Our target is S-adenosylmethionine decarboxylase proenzyme from a Bdellovibrionales bacterium: MNLDPDMSPESEEFEHLLGLHTIVEYIGAEREVIAHASALEPILLEAVRVCGATYIDHRVNQFVPYGASGVVLIAESHISFHSWPEHCYMAMDLFTCNLSMDASGAVQYVADRIGAERFESRVLKRGF

We start from this antibody Fv, with VH and VL each numbered sequentially: VH: EVQLQQSGAELVKPGASVKLSCTASGFSLAFAFMHWVKQRPEQGLEWIGRIYPAINVIKYDPKFQGKATITADTSSNSAYLQLSSLTSEDTAVYYCSRTGAGRILLYWGQGTLVTVSA VL: DIQMTQSPSSLSASLGGKVTITCKASQDIDNRLAWYQHKPGKGPRLLIHYASELHPGIPSRFSGSGSGRDYSFSISNLEPEDIATYYCLQRYDGYTFGGGTKLEIK

Predicted starting complex, target first:
């Protein structure tokens, strides 16, 4: 059988590539900001507009004594987060079924607004 | 397209107060760290303080405690610096600045000259 | 309270040349240091952050190095637009500027 010489052993193939999932570690964030759902909620809602997603609904929970988690539902799937003010850290993920969506602007926007020293992100392909 | 527009030059008398403004465009000031920086002629830059308006968290350099008052008005997308009991030592250019990621003073206004003269 | 000692306070150099400016912090600041260019009538311009990371859009003839307490900033291939005052800024604990270096080109 003839093998295609252009095949790379490192290439990833999906019969059905269905989504892009951006995973973010926000490191060295300002404790006062990420401690409060009242600050984080508007920031995450604005991130929806920044990435061009379509807002549907959201739920945000304030932890005692501080810290928050939440989910923003978008037509393209979701944004979720969980903050650890005691570690100056916030985890965020953005999942989209719009394969042309560029989440990088929203990721940067959130970093700026929570005063993160840096962030690390990676994009996971989802499908089968 | 982030811009910070500062109010015009001020000529004021010793003992008076002055309030400087910094109006933001291209972003919501409510969810940004907004800073004030002083520059005297022939002298370097000095950090005055910062505000995070959405939760009204304000910090000052100890040298400016009691001299400077930082406020914000989110409806006008503006931050303010009030200087009280003015002396000749307060004659300076005052800058507003917004941080980006890494807590770096990234975006700057054009500066406002305050002249304290009898 | 962190003090920043910047040297020299003024500098004169030729077009196409190279200059180096130093800042020394009163304690270890773990590379939380930025370099700014300041021209009259304008706000300061960020050149370098995190001691050595060139800000996007800044020419590579600007460079920074150092660690701990001791930091350096260099401009190579000096151009007329480099006439300015340069400042370091620590942001490890609070914010403290160095005293500035006024650069003139002969």
């Amino acid at each position: 059988m003839n093998l295609d010489p252009d095949m790379s052993p490192e290439s990833e193939e999906f019969e059905h590539l269905l989504g892009l999932h951006t995973i973010v570690e926000y490191i060295g964030a300002e404790r006062e900001v990420i401690a409060h759902a009242s600050a984080l909620e508007p920031i995450l809602l604005e991130a929806v507009r920044v990435c061009g997603a379509t807002y549907i609904d959201h739920r945000v929970n304030q932890f005692v004594p501080y810290g928050a988690s939440g989910v923003v539902l978008i037509a393209e799937s979701h944004i979720s987060f969980h903050s650890w003010p005691e570690h100056c850290y916030m985890a965020m993920d953005l999942f989209t079924c719009n394969l042309s969506m560029d989440a990088s602007g929203a990721v940067q926007y959130v970093a700026d607004r929570i005063g993160a020293e840096r962030f690390e992100s990676r994009v996971l392909k989802r499908g089968f | 397209e982030v811009q910070l527009q500062q109010s015009g030059a001020e000529l004021v008398k010793p003992g008076a107060s002055v309030k400087l403004s910094c109006t933001a465009s291209g972003f919501s000031l409510a969810f940004a760290f907004m800073h004030w920086v002083k520059q005297r002629p022939e002298q370097g830059l000095e950090w005055i303080g910062r505000i995070y308006p959405a939760i009204n968290v304000i910090k000052y350099d100890p040298k400016f405690q009691g001299k400077a008052t930082i406020t914000a008005d989110t409806s006008s997308n503006s931050a303010y610096l009030q200087l009280s009991s003015l002396t000749s030592e307060d004659t300076a250019v005052y800058y507003c600045s917004r941080t980006g990621a890494g807590r770096i003073l990234l975006y700057w206004g054009q500066g406002t000259l305050v002249t304290v003269s009898a | 309270d962190i003090q920043m000692t910047q040297s020299p306070s003024s500098l004169s150099a030729s077009l196409g040349g190279k200059v180096t400016i130093t800042c020394k912090a009163s304690q270890d600041i773990d590379n939380r240091l930025a370099w700014y260019q300041h021209k009259p009538g304008k706000g300061p311009r960020l050149l370098i952050h995190y001691a050595s990371e060139l800000h996007p859009g800044i020419p590579s003839r600007f460079s920074g190095s150092g660690s701990g307490r001791d930091y350096s900033f260099s401009i190579s291939n000096l151009e007329p637009e480099d006439i300015a005052t340069y400042y370091c800024l620590q942001r490890y604990d609070g914010y403290t500027f160095g005293g500035g270096t006024k650069l003139e080109i002969k």

Every structure and every change in binding here comes from computation rather than measurement.

The first candidate puts asparagine in place of VH Tyr52 and tyrosine in place of VH Arg103. In the starting design, our reference, Tyr52 rests on target Val33 and hydrogen-bonds to the backbone of target Arg113. Arg103, in CDR-H3, forms salt bridges with the target's Glu30 and Glu117 and hydrogen bonds with its backbone at Gly28 and Gly115. The prediction flags a large possible loss of affinity. No reliable binding pose emerges, so we can only infer the cause: tyrosine lacks arginine's charge, and asparagine lacks tyrosine's reach.

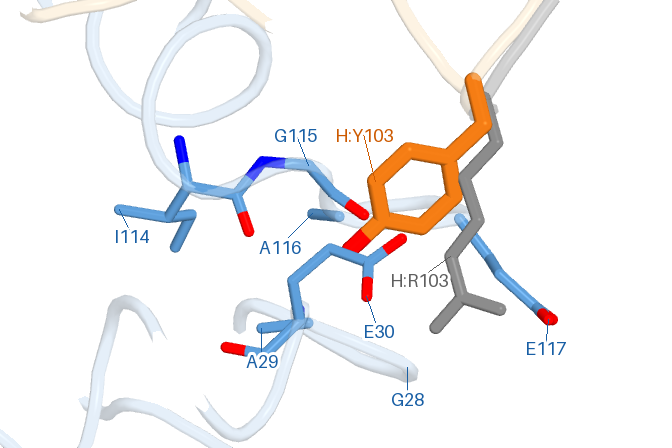
Tyrosine (new, orange) in place of VH Arg103 (old, gray) is laid onto the reference pose near target Gly28, Glu30, Gly115 and Glu117 (blue). Throughout, dashed lines are the polar contacts of just the one model drawn; the text counts only contacts that most of the models share.

Next comes arginine in place of VH Ala101, whose backbone hydrogen-bonds to target Asp112, with alanine in place of VL Arg32, which pairs with target Glu117. Under these mutations, the interface is predicted to become much weaker. The complex is too uncertain to read contacts from. Crowding in CDR-H3, the missing salt bridge, or both could be responsible.

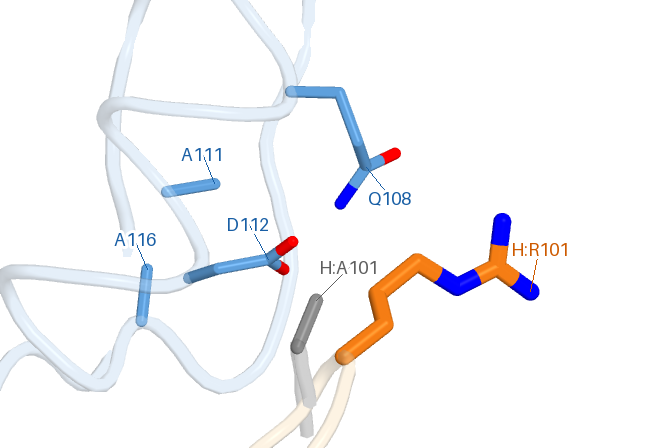
Arginine in place of VH Ala101 is shown with target Gln108, Ala111, Asp112 and Ala116.

Now we try aspartate in place of VH Phe31 and asparagine in place of VH Arg50. The phenylalanine lies against target Pro42 and Ile43, and the arginine forms a salt bridge with target Glu30. One would expect this variant to bind far more weakly than the reference. Its placement is unresolved, but a charge against a hydrophobic patch and a lost ion pair are both plausible costs.

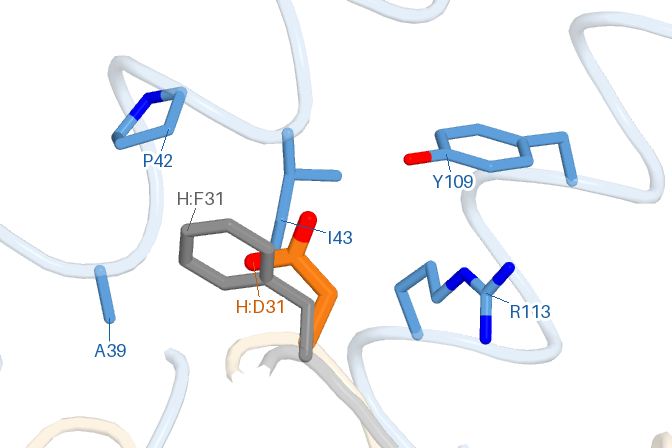
Aspartate in place of VH Phe31 is laid onto the reference pose beside target Pro42, Ile43 and Arg113.

Consider tyrosine in place of VH Arg98, with asparagine in place of VH Arg103. Arg98 pairs with target Asp112 but also sits near the like charge of target Arg113, while Arg103 holds the target's Glu30 and Glu117. When these mutations are modeled, the complex is strongly destabilized, with no dependable pose. Any relief from repulsion is presumably outweighed by the salt bridges given up.

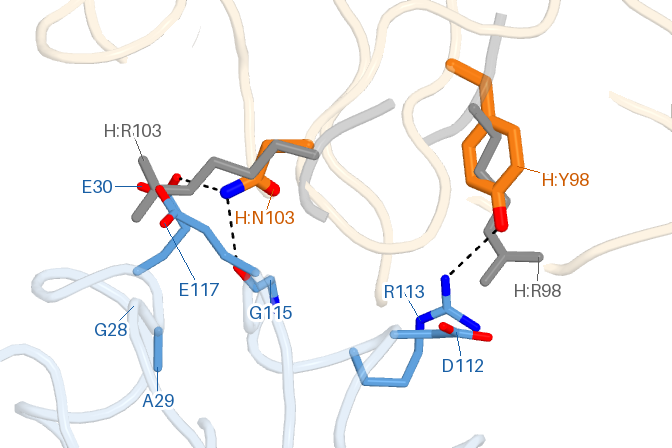
Asparagine in place of VH Arg103 and tyrosine in place of VH Arg98 appear with target Glu30, Asp112, Arg113 and Glu117.

Here is a single mutation, valine in place of VL Arg32, the CDR-L1 partner of target Glu117. In this binder, it is predicted to reduce binding sharply. We cannot see where valine settles, but this time the loss belongs to one position. A short, neutral side chain cannot make the salt bridge, and the other arginines around that glutamate apparently do not compensate.

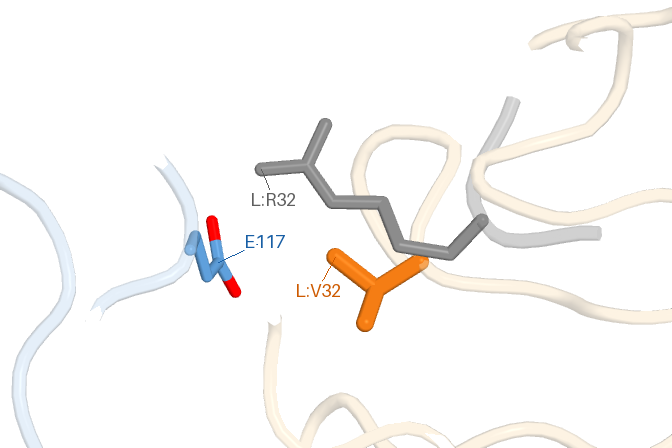
Valine in place of VL Arg32 is shown with target Glu117.

In CDR-H2, we put glutamate in place of VH Arg50 and histidine in place of VH Tyr52. The arginine pairs with target Glu30, and the tyrosine touches the target at Val33 and the Arg113 backbone. The computed flag is a possible steep drop in affinity. No convincing complex forms. Glutamate would probably repel target Glu30, and histidine may be too short to span the tyrosine's contacts.

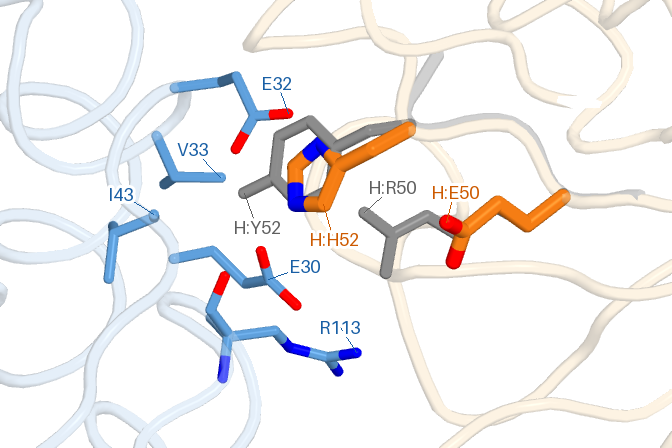
Histidine in place of VH Tyr52 and glutamate in place of VH Arg50 are laid onto the reference pose near target Glu30, Val33 and Arg113.

Over in CDR-H1, take isoleucine in place of VH Phe27 and leucine in place of VH Ala32. The phenylalanine leans on target Arg113, which the alanine only grazes. Under this pair, the interface is predicted to become stronger, and the candidate becomes our reference. Both new side chains lie against target Arg113, although VH Arg103 loses its salt bridge to target Glu117. Leucine may cover the hydrocarbon stem of the target's arginine better than alanine can, but we cannot credit either mutation alone.

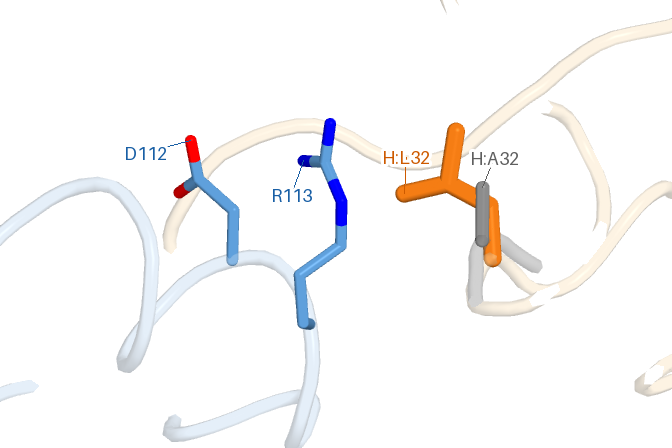
Leucine in place of VH Ala32 is shown with target Asp112 and Arg113.

On that background comes proline in place of VH Leu106, a CDR-H3 residue with no lasting contact with the target. One would expect this variant to bind more tightly than the reference, so it too is carried forward. Proline makes no consistent contact either, leaving the gain unexplained by contacts. Its ring restricts the backbone and perhaps steadies the loop in a useful shape.

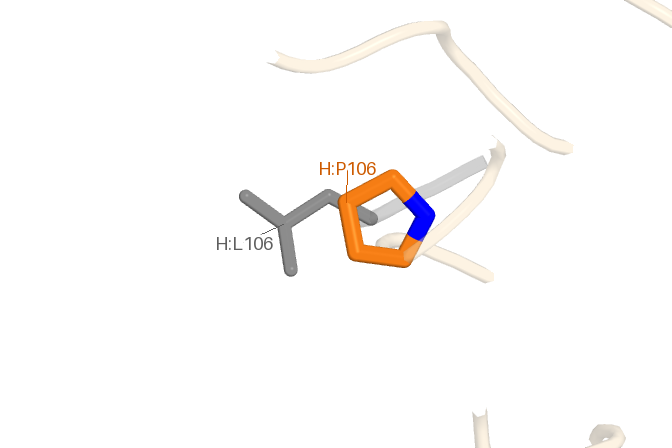
Proline in place of VH Leu106 is shown, with no target residue close enough to draw.

The next candidate has serine in place of VH Phe33 and glutamine in place of VH Ile55. The phenylalanine covers target Glu30 and Val33, and the isoleucine meets target Ala39. Once modeled, the complex is greatly destabilized, and its geometry is uncertain. Both mutations trade hydrophobic side chains for polar ones, so lost packing is the likely reason.

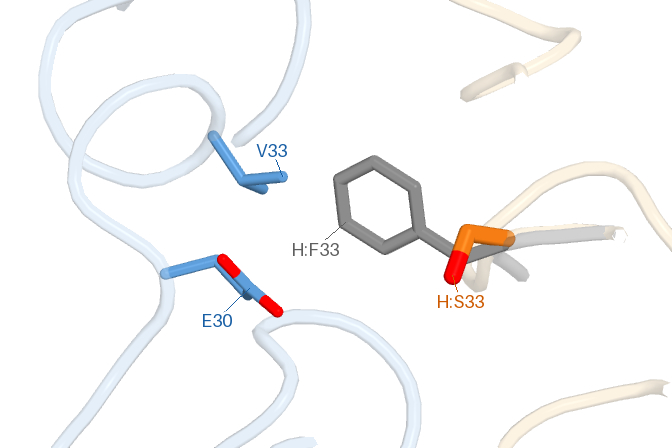
Serine in place of VH Phe33 is laid onto the reference pose beside target Glu30 and Val33.

What about alanine in place of VH Phe31, with serine in place of VH Arg103? The phenylalanine now touches target Pro42, Ile43 and Arg113. The arginine pairs with target Glu30 and hydrogen-bonds to the target backbone at Gly28, Ala29 and Gly115. In this binder, the pair is predicted to cut binding severely. There is no trustworthy pose, but such small replacements probably leave both sites unfilled.

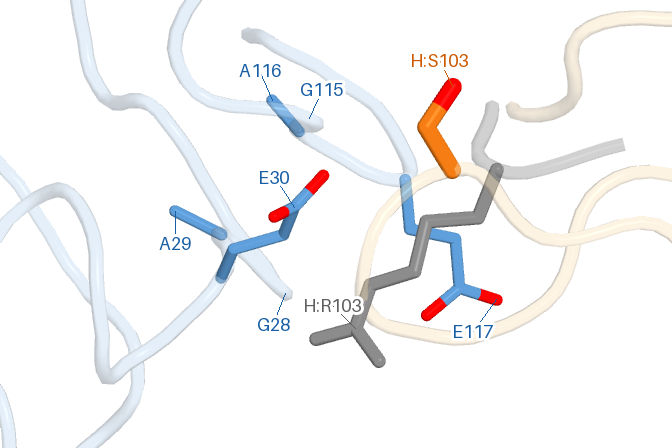
Serine in place of VH Arg103 appears with target Gly28, Glu30, Gly115 and Glu117.

We turn to lysine in place of VH Leu32 and glutamate in place of VL Tyr95. The leucine rests on target Arg113, and the tyrosine just brushes target Glu30. The calculation flags a possible major loss of affinity. New contacts cannot be assigned, but each mutation would bring a charge near a like charge, which suggests repulsion.

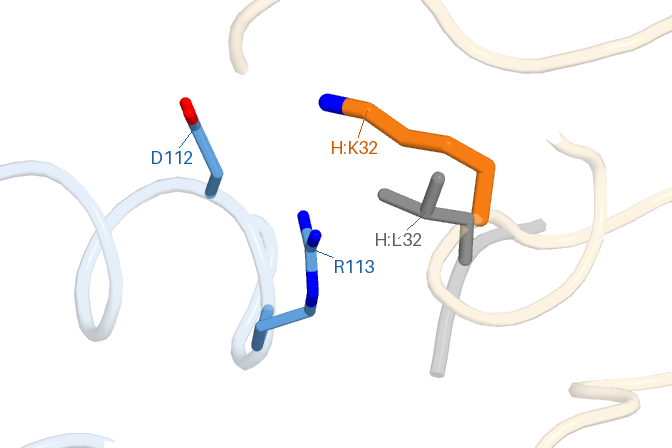
Lysine in place of VH Leu32 is shown with target Asp112 and Arg113.

Now take glutamate in place of VH Phe31 and threonine in place of VH Tyr52. Between them, the original rings cover target Val33, Pro42 and Ile43, and both reach target Arg113. Under these mutations, the interface is expected to become far weaker, and no clear arrangement emerges. Glutamate might attract the target's arginine, but that seems a poor trade for the aromatic packing.

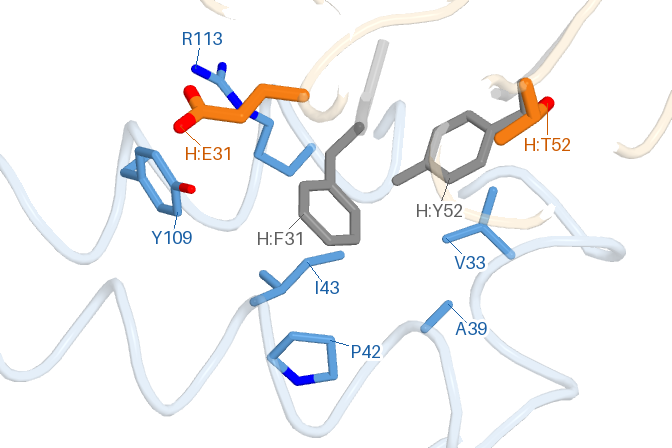
Glutamate in place of VH Phe31 and threonine in place of VH Tyr52 are laid onto the reference pose near target Val33, Pro42, Ile43 and Arg113.

Then we have glycine in place of VH Arg103, which lies against target Glu30 and Glu117 and bonds to the nearby backbone. One would expect this variant to bind much more weakly than the reference. It yields no credible pose, and here the position is isolated. Glycine may loosen the loop, but what it shares with the earlier tyrosine, asparagine and serine is the loss of a long, positive hydrogen-bond donor, the likelier common cause.

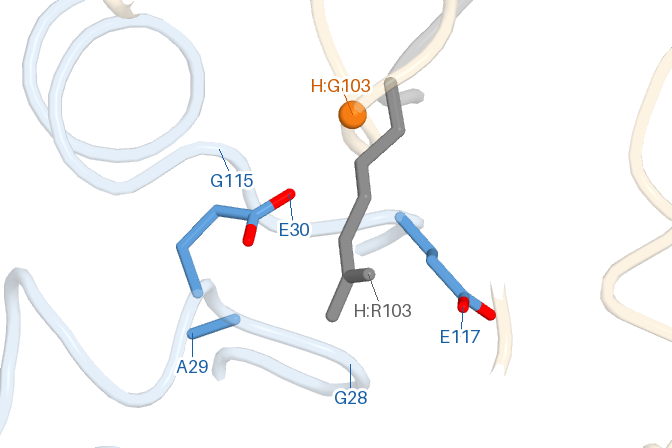
Glycine in place of VH Arg103 is shown with target Gly28, Glu30, Gly115 and Glu117.

Another candidate combines aspartate in place of VH Phe31 with arginine in place of VH Phe33. The first ring contacts target Pro42, Ile43 and Arg113, the second target Glu30 and Val33. When the pair is modeled, the complex is heavily destabilized and cannot be placed with confidence. Opposite charges are available nearby, yet these positions appear to need nonpolar surface more.

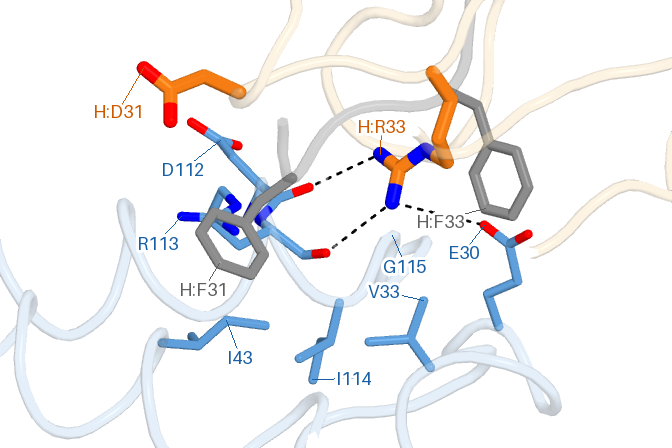
Arginine in place of VH Phe33 and aspartate in place of VH Phe31 appear with target Glu30, Val33, Ile43 and Arg113.

Back in CDR-H3, we put tryptophan in place of VH Arg98 and phenylalanine in place of VH Leu105. Neither original residue keeps a steady hold on the target in the current reference. In this binder, the pair is predicted to boost binding, and we keep both. Neither new ring makes a lasting target contact, but VH Ala101 now nestles against target Ala111 and Asp112 and regains its backbone hydrogen bond to that aspartate. The effect is probably indirect, through the shape of the loop, and could come from either mutation or both.

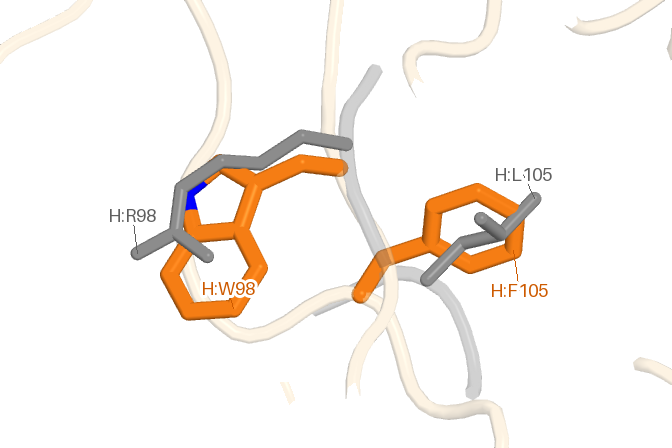
Tryptophan in place of VH Arg98 and phenylalanine in place of VH Leu105 are shown, with no target residue close enough to draw.

That candidate is the best overall. It carries VH Ile27, Leu32, Trp98, Phe105 and Pro106, and is predicted to bind far better than the starting design: VH: EVQLQQSGAELVKPGASVKLSCTASGISLAFLFMHWVKQRPEQGLEWIGRIYPAINVIKYDPKFQGKATITADTSSNSAYLQLSSLTSEDTAVYYCSWTGAGRIFPYWGQGTLVTVSA VL: DIQMTQSPSSLSASLGGKVTITCKASQDIDNRLAWYQHKPGKGPRLLIHYASELHPGIPSRFSGSGSGRDYSFSISNLEPEDIATYYCLQRYDGYTFGGGTKLEIK

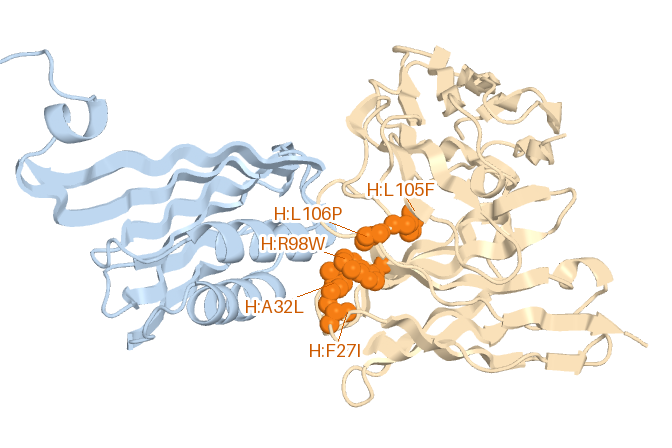
The whole final complex shows the target in pale blue, the binder in pale orange and the side chains changed from the start as orange spheres.

So what does this target want? The predictions favor arginines facing its acidic patch: VH Arg50 at target Glu30, VL Arg32 and Arg91 at target Glu117, and VH Arg103, which again bridges both glutamates in the final design. The evidence is cleanest for VH Arg103 and VL Arg32, each of which is costly to replace on its own.

They also favor aromatic rings at VH 31, 33 and 52, over target Val33, Pro42 and Ile43, and aliphatic side chains at VH 32 and 55, against target Arg113 and Ala39 respectively, though this evidence comes from paired mutations. In CDR-H3, the small VH Ala101 and Gly102 supply backbone hydrogen bonds, while VH 98, 105 and 106 offer room for predicted gains without any steady contact of their own.

The predictions argue against removing the arginines at the acidic patch, swapping the hydrophobic contacts for small, polar or charged residues, and setting like charges face to face.